# A nanobody on the strands and helices of a probable chorismate pyruvate-lyase

The surface this nanobody covers is a patch of β-strands bordered by short helical segments, on a probable chorismate pyruvate-lyase from Methylococcaceae. It mixes hydrophobic side chains with charged ones, and the binder approaches it mainly through its CDR2 and CDR3 loops.

Target sequence: MESWVFERGSLTRRLKAACGADFNVRVIRQGFAHPFPDEALLLKLRSGRRALVREVELRSRERRLVLARSVLPAQTLKGAGRRLAHLGNRPLGEILFASRRPRRHGFEAALAEDRHWRPAVRAGSGSAGPVWGRRSLYSIAGRPLLVAEFFLPAVLSVPESA

Starting nanobody: QVQLVESGGSLVQPGGSLRLSCAASGRTFSTYTMGWFRQAPGKEREFVAAITLGGLLINYADSAKGRFTLSRDNTKNTVYLQMNSLKPDDTAVYYCAALRSFSGSSTEEDYDYWGQGTQVTVSS

Predicted starting complex, target first:
């Protein structure tokens, strides 16, 4: 579990390498919405400002491995970040790490069991138990984006050397 | 499972400074967001500040911004609230709280563990 949670590079690239052709992305929702209050603080957004919110499942066939939530301010979706607005079913990590210059300014990981994260985890795992989560603050051309990832139990069954 | 003990509360004059500490028991301190709440007599408990487990986010209530500084030392299992430019309205019992998440929540119902409180009195 820790090897996945503390991945310093592209989690998406690592999962694709391990899962091969079985790797897929399912978009749960995407659209402009109000960030959670702590997300707005991290992104330095003014009160009431909306951002592009994208929630996806990273999967191997039907197995749900990671629930991911991305929050991208409108300014981040311009210039170098323009392609992040048009991902479709492509994983954000492919676009984000295709540039040699995504900077991770902050990173936190926790075993999450509070009410704030339980609905998202329950939708992905069918379990009420705690799961590992991480949150990364990135920038592209000096403009921020936030990615949160929740590691569901099935990720432990993914071959490390595939 | 985590026990929290606040200290450093005292009587101080307006314009003064005070440093509160919250010592936590247990080896999992670094997996908790730590918050400070306060309760004046006859009032509801209100949010003061929270710091996430790695310090990525520090969330301050409007009444604390610019005057209070929250920090943490994970090697000592302790959080610190430095309070400057104290006002009579800051008089309250200050509570340390812990939440097992990377959310810097200002909502007291999200916090699972609470200390017993330390009294701060700002009076001339």
């Amino acid at each position: 579990m820790e090897s996945w949670v503390f991945e310093r590079g592209s989690l998406t690239r690592r999962l694709k390498a391990a899962c091969g052709a079985d790797f897929n992305v399912r978009v749960i929702r995407q659209g402009f919405a109000h960030p959670f209050p702590d997300e707005a603080l991290l992104l330095k957004l003014r009160s009431g400002r909306r951002a592009l919110v994208r929630e996806v499942e990273l999967r191997s066939r039907e197995r749900r491995l990671v629930l991911a939530r991305s929050v991208l301010p409108a300014q981040t979706l311009k210039g170098a970040g323009r392609r992040l607005a048009h991902l479709g079913n492509r994983p954000l990590g492919e676009i984000l790490f295709a540039s040699r210059r995504p900077r991770r300014h902050g990173f936190e990981a926790a075993l999450a069991e509070d009410r704030h994260w339980r609905p998202a985890v329950r939708a992905g795992s069918g379990s009420a138990g705690p799961v590992w989560g991480r949150r990364s603050l990135y920038s592209i051309a000096g403009r921020p984006l936030l990615v949160a990832e929740f590691f569901l139990p099935a990720v432990l069954s993914v071959p490390e050397s595939a | 499972q985590v026990q929290l003990v606040e200290s450093g509360g005292s009587l101080v004059q307006p314009g003064g400074s005070l440093r509160l500490s919250c010592a936590a028991s247990g080896r999992t301190f670094s997996t908790y967001t730590m918050g400070w709440f306060r309760q004046a007599p006859g009032k509801e408990r209100e949010f003061v500040a929270a710091i996430t487990l790695g310090g990525l986010l520090i969330n301050y209530a409007d009444s604390a911004k610019g005057r209070f500084t929250l920090s943490r030392d994970n090697t000592k299992n302790t959080v610190y609230l430095q309070m400057n430019s104290l006002k009579p309205d800051d008089t309250a019992v200050y509570y340390c709280a812990a939440l097992r998440s990377f959310s810097g929540s200002s909502t007291e119902e999200d916090y699972d563990y609470w200390g017993q409180g330390t009294q701060v009195t700002v009076s001339s």

Residues are numbered sequentially along each chain, without an antibody numbering scheme. Every structure here is a model, and every gain, loss or tie is a computed estimate rather than a measurement. Each variant is built from and compared with the reference, meaning the best design so far. Replacements are always in the binder.

## The CDR3 loop and the far end of CDR2

Gly104→Leu, in CDR3, leaves predicted binding about the same. Glycine only grazes the target's Asp38, and leucine gets no more from that acidic neighbour. Elsewhere, the binder's Ser101 picks up the target's His116, while its Gly55 loses a backbone hydrogen bond to the target's Glu108. The starting design remains the reference.

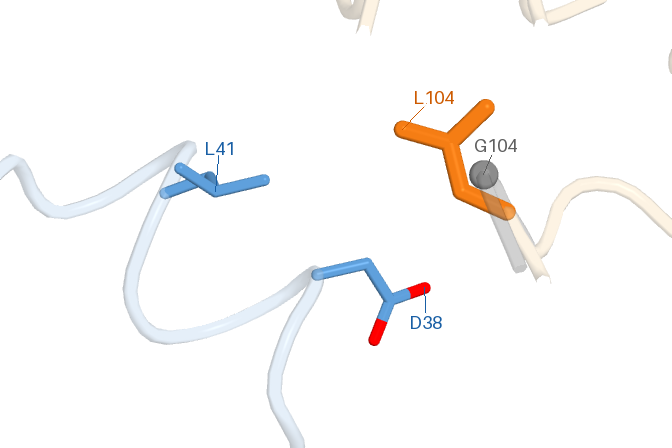
Gly104→Leu beside the target's Asp38 and Leu41, with the old side chain gray, the new one orange and target residues blue. In every panel, a dashed line is a polar contact in that particular model; the discussion ignores those that don't recur across predictions.

Asn59→Phe, at the end of CDR2, is predicted to bind worse. Asparagine rests against the target's Leu41, which looks like a reasonable partner for an aromatic ring. The variant cannot be placed reliably on the target, however, so there are no trustworthy contacts to explain the decline. Asn59 stays.

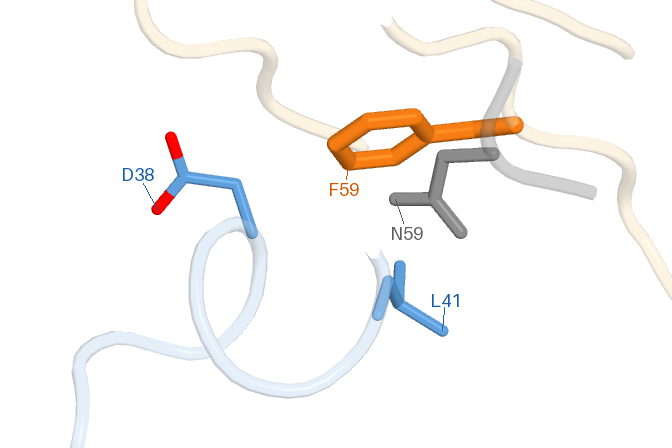
Asn59→Phe with the target's Asp38 and Leu41.

Phe102→Pro, in CDR3, underperforms in silico. The phenylalanine lies among the target's Glu108, Trp117, Gly133, Arg134, Arg135 and Phe150, and its backbone hydrogen-bonds to Arg135. With proline, the model finds no convincing binding arrangement. Proline is much smaller, constrains the backbone and has no amide hydrogen, any of which could unseat this part of the loop. Phe102 is retained.

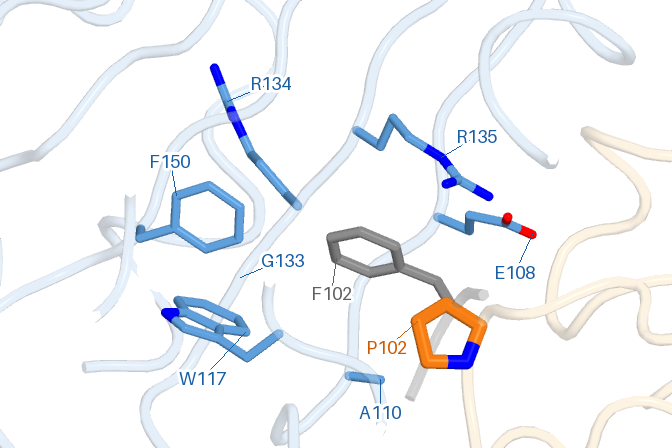
Position 102 for Phe102→Pro, with the target's Glu108, Trp117, Arg134, Arg135 and Phe150.

## CDR2 along the target's strand

With Leu53→Pro, the design is predicted to bind far better. Leucine touches the target's Glu108 and Ala110, whereas proline keeps only Glu108. The binder's Thr31 gains contact with the target's Trp132, and its Asn59 slips off the target's Leu41. These small exchanges hardly explain so large a gain, and proline may instead help by holding CDR2 in a shape that suits the strand. This variant becomes the reference.

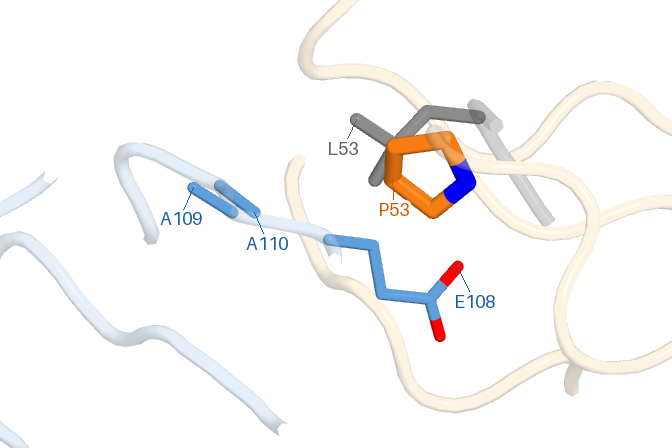
Leu53→Pro next to the target's Glu108, Ala109 and Ala110.

Pro53→Asn is predicted to bind worse. Asparagine trades proline's contact with the target's Glu108 for a hydrogen bond to the backbone of the target's Ala109. The binder's Asn59 returns to Leu41, and its Thr31 leaves Trp132. The new hydrogen bond apparently does not make up for a more flexible loop, and proline stays.

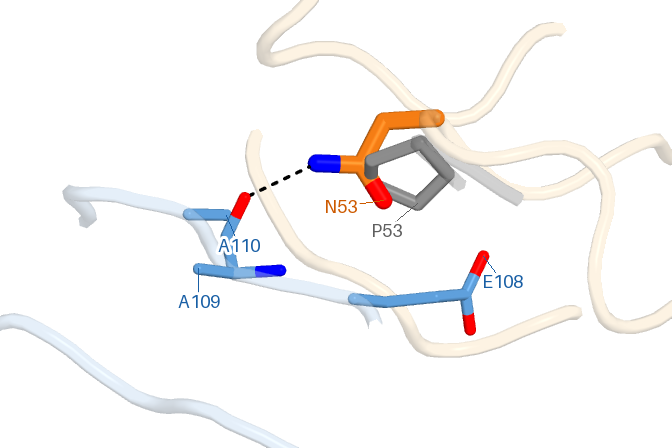
Pro53→Asn with the target's Glu108, Ala109 and Ala110.

Pro53→Arg also underperforms in silico. Arginine could in principle pair with the target's Glu108, but it only brushes that residue and Ala109. The binder's Asp110 gains a salt bridge to the target's Arg115 and its Asn59 regains Leu41, while its Thr31 loses Trp132 and its Phe102 loses Glu108. Hydrophobic, polar and charged side chains all trail proline here, which points to backbone shape as the likely requirement. Pro53 is kept.

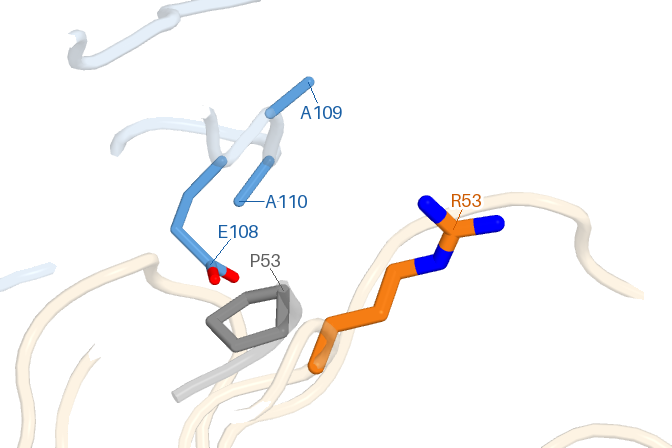
Pro53→Arg with the target's Glu108, Ala109 and Ala110.

Asn59→Phe, now made alongside Pro53, outperforms the reference in silico and is carried forward. Both side chains only skim the target's Leu41, and the new contact is elsewhere, between the binder's Phe102 and the target's Ala109. A hydrophobic ring may suit the leucine's surroundings, but the contacts leave the gain largely unexplained. The same replacement was unfavorable with Leu53, so its computed effect depends on the rest of the loop.

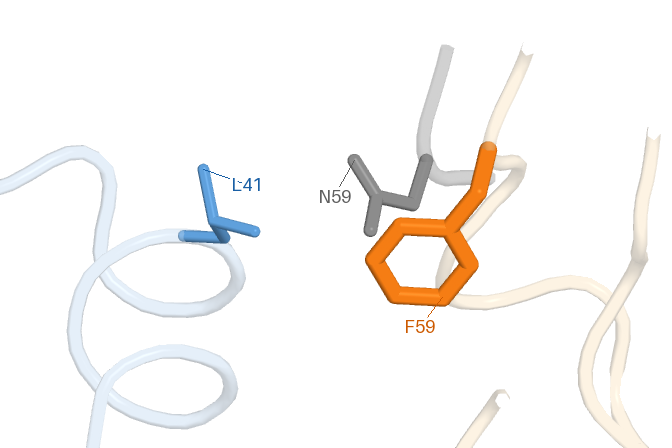
Asn59→Phe beside the target's Leu41.

## The middle of CDR3

Ser101→Arg makes no clear difference to predicted binding. Serine sits against the target's His116. Arginine reaches instead to the target's Leu111, Glu113 and Pro130 and hydrogen-bonds to the backbone of Ala112. The binder's Arg100 also gains Leu111 and Trp132. Its Phe102 gains Ala112, but gives up both Phe150 and the backbone hydrogen bond to Arg135. The added reach may be offset by this disturbance of Phe102, and serine stays.

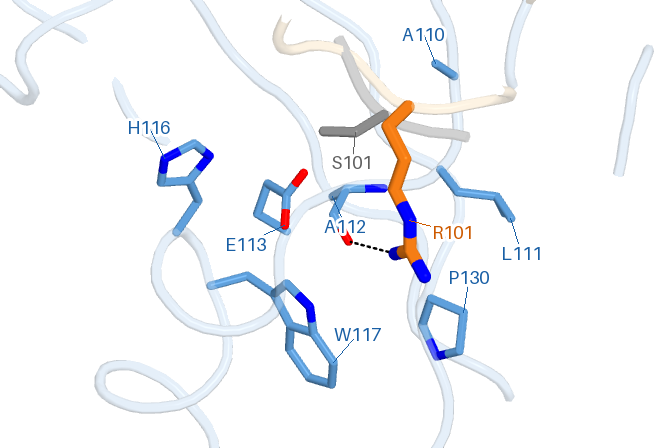
Ser101→Arg among the target's Leu111, Ala112, Glu113, His116 and Pro130.

## The tip of CDR2

Gly54→Phe is predicted to bind far better. Glycine offers only a backbone hydrogen bond to the target's Glu108. Phenylalanine keeps that bond and lays its ring against the target's Phe6, Phe107, Glu108 and Ala109, plausibly covering hydrophobic surface that glycine leaves open.

CDR3 adjusts too: the binder's Arg100 forms a backbone-to-backbone hydrogen bond with the target's Glu113, Ser101 meets the target's Ala112, and the Gly104 backbone bonds to the target's Asp38. The binder's Thr31, Pro53 and Leu56 lose contact with the target's Ala109, Glu108 and Phe107, respectively. The reference now carries Pro53, Phe54 and Phe59.

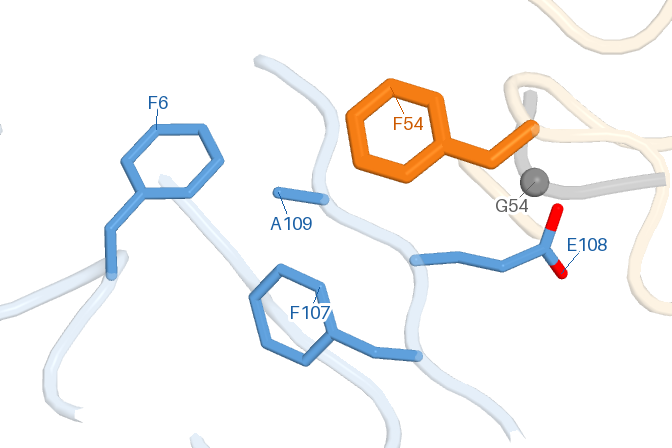
Gly54→Phe with the target's Phe6, Phe107, Glu108 and Ala109.

Leu56→Tyr underperforms in silico by a wide margin. Leucine fits between the target's Leu42, Gly106 and Glu108, with a backbone hydrogen bond to Glu108. Tyrosine keeps all of this, adds the target's His105 and Leu137, and hydrogen-bonds to the His105 backbone. In CDR3, Arg100 and Phe102 gain some contacts, but Ser101 loses the target's Ala112 and Glu109 loses its backbone bond to the target's Arg115. The larger ring may shift how the whole binder sits. Leucine stays.

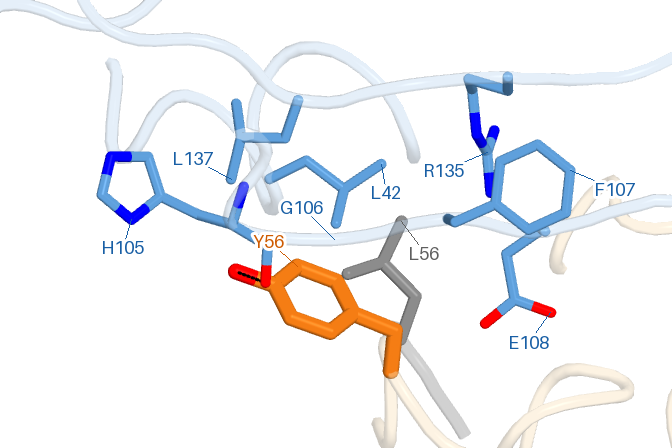
Leu56→Tyr among the target's Leu42, His105, Gly106, Glu108 and Leu137.

Leu56→Trp is likewise predicted to bind far worse and is dropped. Tryptophan preserves leucine's contacts and extends to the target's Phe107, Arg135, Ser136 and Leu137. Meanwhile the binder's Phe54 comes away from the target's Phe6, and Ser101 again loses Ala112. Bulk here seems to be accommodated at the expense of other parts of the interface.

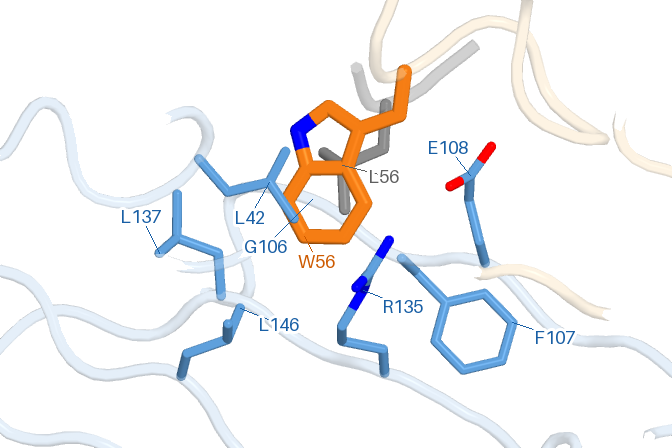
Leu56→Trp with the target's Leu42, Gly106, Phe107, Glu108, Arg135 and Leu137.

For Leu56→Phe, predicted binding is again far worse. The ring adds the target's His105 and Leu137 to leucine's partners, and the binder's Phe102 gains Glu108. However, Ser101 loses the target's Ala112 and His116, and the binder's Asp110 loses its backbone bond to Arg115. Phenylalanine has no polar group, so the shared problem of the aromatics is probably size or shape, even though each touches more of the target locally. Leu56 remains.

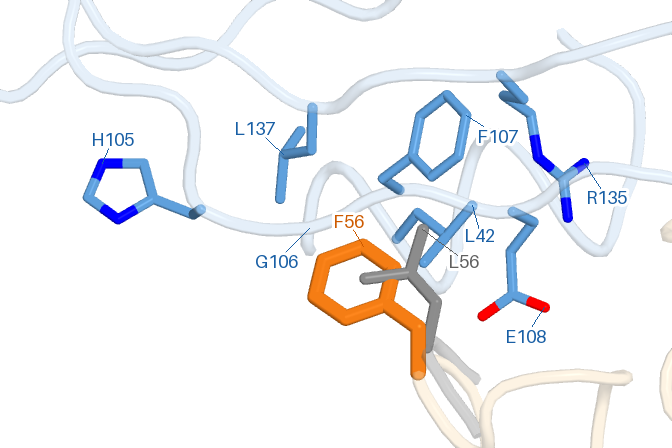
Leu56→Phe with the target's Leu42, His105, Gly106, Glu108 and Leu137.

## CDR3 at the target's Arg115 and His116

Asp112→Asn is predicted to bind far worse. The binder's aspartate forms a salt bridge with the target's Arg115 and a hydrogen bond with His116. Asparagine makes neither and only grazes the target's Glu113. The binder's Ser101 and Ser103 find hydrogen bonds to the target's Asp114, but Leu99 leaves His116, Ser101 leaves Ala112, and Leu56 loses its backbone bond to Glu108. Since the two side chains are nearly the same size, the negative charge is probably what matters. Aspartate is kept.

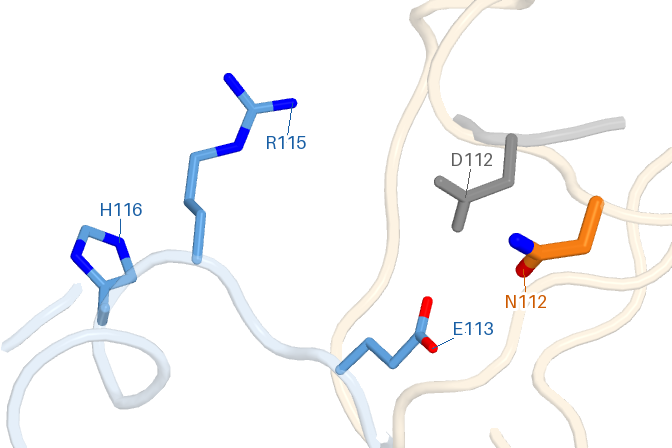
Asp112→Asn near the target's Glu113, Arg115 and His116.

Ser101→Gly underperforms in silico. Serine nestles against the target's Ala112 and His116, while glycine makes only glancing contact with the target's Ala110, Leu111 and Ala112. The binder's Arg100 gains Leu111, but its Asp110 loses the backbone bond to Arg115 and its Asp112 loses the bond to His116. Arginine was tolerated here earlier, so the position may simply need a side chain to fill space or steady the loop. Serine stays.

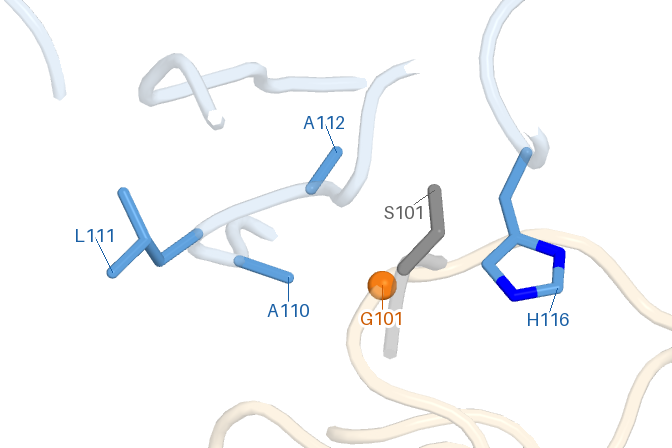
Ser101→Gly with the target's Ala110, Leu111, Ala112 and His116.

## Hydrophobic contacts of CDR2

Phe54→Leu is predicted to bind worse. Leucine holds on to the target's Phe107 and Glu108, including the backbone hydrogen bond, but no longer reaches Phe6 or Ala109. Nothing else changes in the contacts. With both glycine and leucine behind phenylalanine, a broad ring that spans the patch seems to be the advantage, and Phe54 is retained.

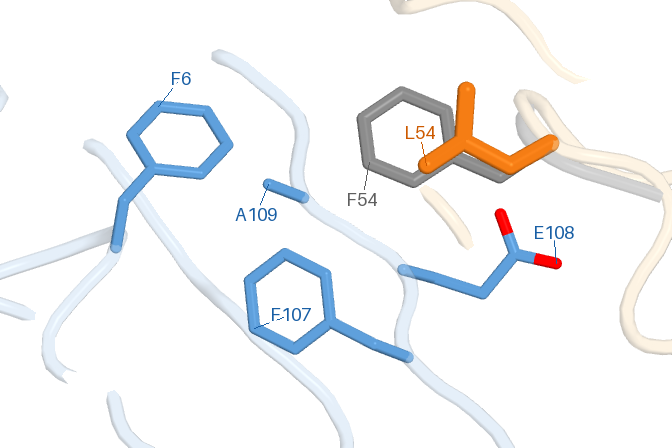
Phe54→Leu with the target's Phe6, Phe107, Glu108 and Ala109.

Leu57→Ile underperforms heavily in silico. Leucine lies against the target's Asp38, Leu41 and Leu42 on a helix. Isoleucine misses Leu41, and the binder's Ser101 loses the target's Ala112. The two side chains are isomers, but isoleucine branches closer to the backbone, which may spoil its fit to the helix. The contacts only partly account for a drop this large. Leu57 stays.

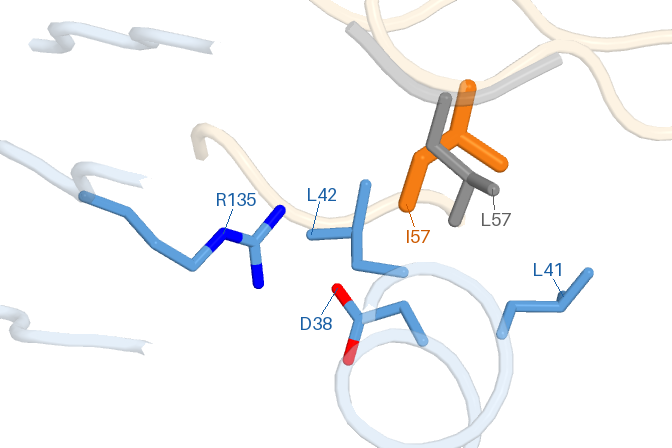
Leu57→Ile beside the target's Asp38, Leu41 and Leu42.

## CDR1 and the base of CDR3

Thr31→Ser, in CDR1, performs about as well as the reference in silico. Threonine touches the target's Trp132, and serine, a methyl group smaller, touches the target's Ala110 instead. The Trp132 contact therefore looks dispensable, and is unlikely to be the main reason Pro53 helps. The reference keeps threonine.

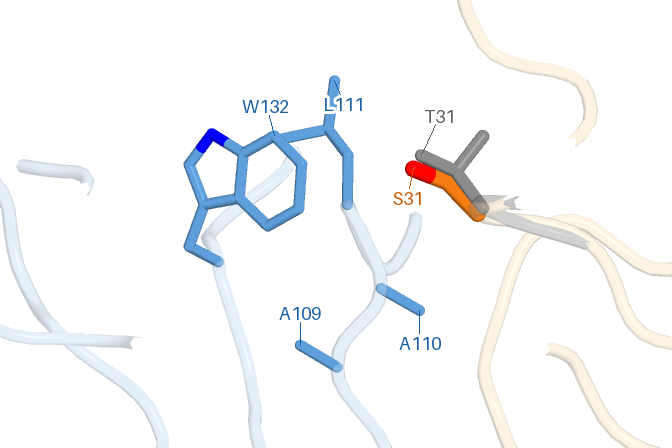
Thr31→Ser with the target's Ala109, Ala110, Leu111 and Trp132.

Tyr111→Glu, near the base of CDR3, is predicted to bind far worse. The binder's tyrosine makes only slight contact with the target's Arg115, and although glutamate would complement that charge, no dependable model of the complex emerges. Direct contacts do not explain this. Tyrosine may support the fold of CDR3, or another acid among the binder's Glu109, Asp110 and Asp112 may strain the loop. Tyr111 is kept.

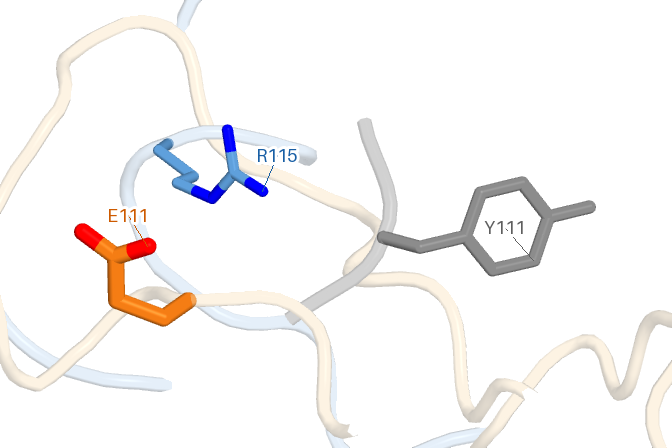
Tyr111→Glu laid onto the earlier design's pose, with the target's Arg115.

## The whole interface

The best design carries Leu53→Pro + Gly54→Phe + Asn59→Phe, all in CDR2. It is predicted to bind far better than the starting nanobody, and its interface is modelled with confidence. In this model, Phe59 rests against the target's Leu41.

Final nanobody: QVQLVESGGSLVQPGGSLRLSCAASGRTFSTYTMGWFRQAPGKEREFVAAITPFGLLIFYADSAKGRFTLSRDNTKNTVYLQMNSLKPDDTAVYYCAALRSFSGSSTEEDYDYWGQGTQVTVSS

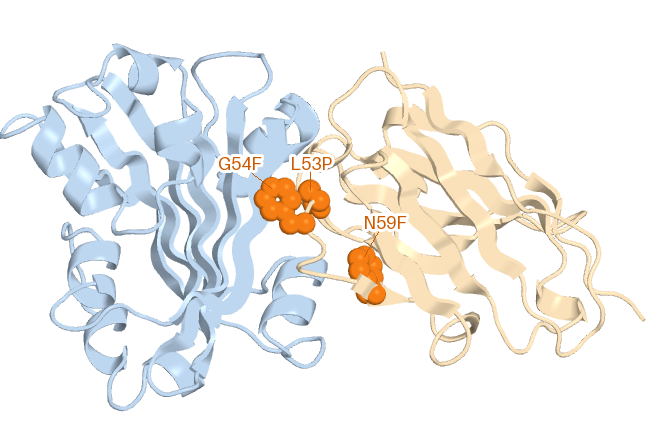
The final complex, with the target pale blue, the binder pale orange and the side chains that differ from the start as orange spheres.

## What the predictions favor on this target

In CDR2, the predictions favor a loop that hydrogen-bonds to the target's Glu108 through Thr52 and the backbone at positions 54 and 56. Proline suits position 53, probably for the shape it imposes, and phenylalanine at 54 covers the target's Phe6, Phe107 and Ala109. Leucines at 56 and 57 fit against the helix bearing the target's Leu41 and Leu42. Phenylalanine at 59 is favored with Pro53, but not with the original Leu53.

In CDR3, they favor Phe102 seated by the target's Arg135 and Phe150, a negatively charged Asp112 facing the target's Arg115 and His116, and a side chain such as serine at 101. Tyr111 is worth keeping despite its slight direct contact. Serine at 31, arginine at 101 and leucine at 104 are about neutral in the designs where they are tried.

The predictions argue against aromatic rings at 56, isoleucine at 57, leaving 54 without its ring, glycine at 101, proline at 102, glutamate at 111 and removing the charge at 112. Extra contacts in one loop bring no predicted benefit in the variants where they come with lost backbone bonds or packing at the other key positions, so each replacement is best judged across both CDR2 and CDR3.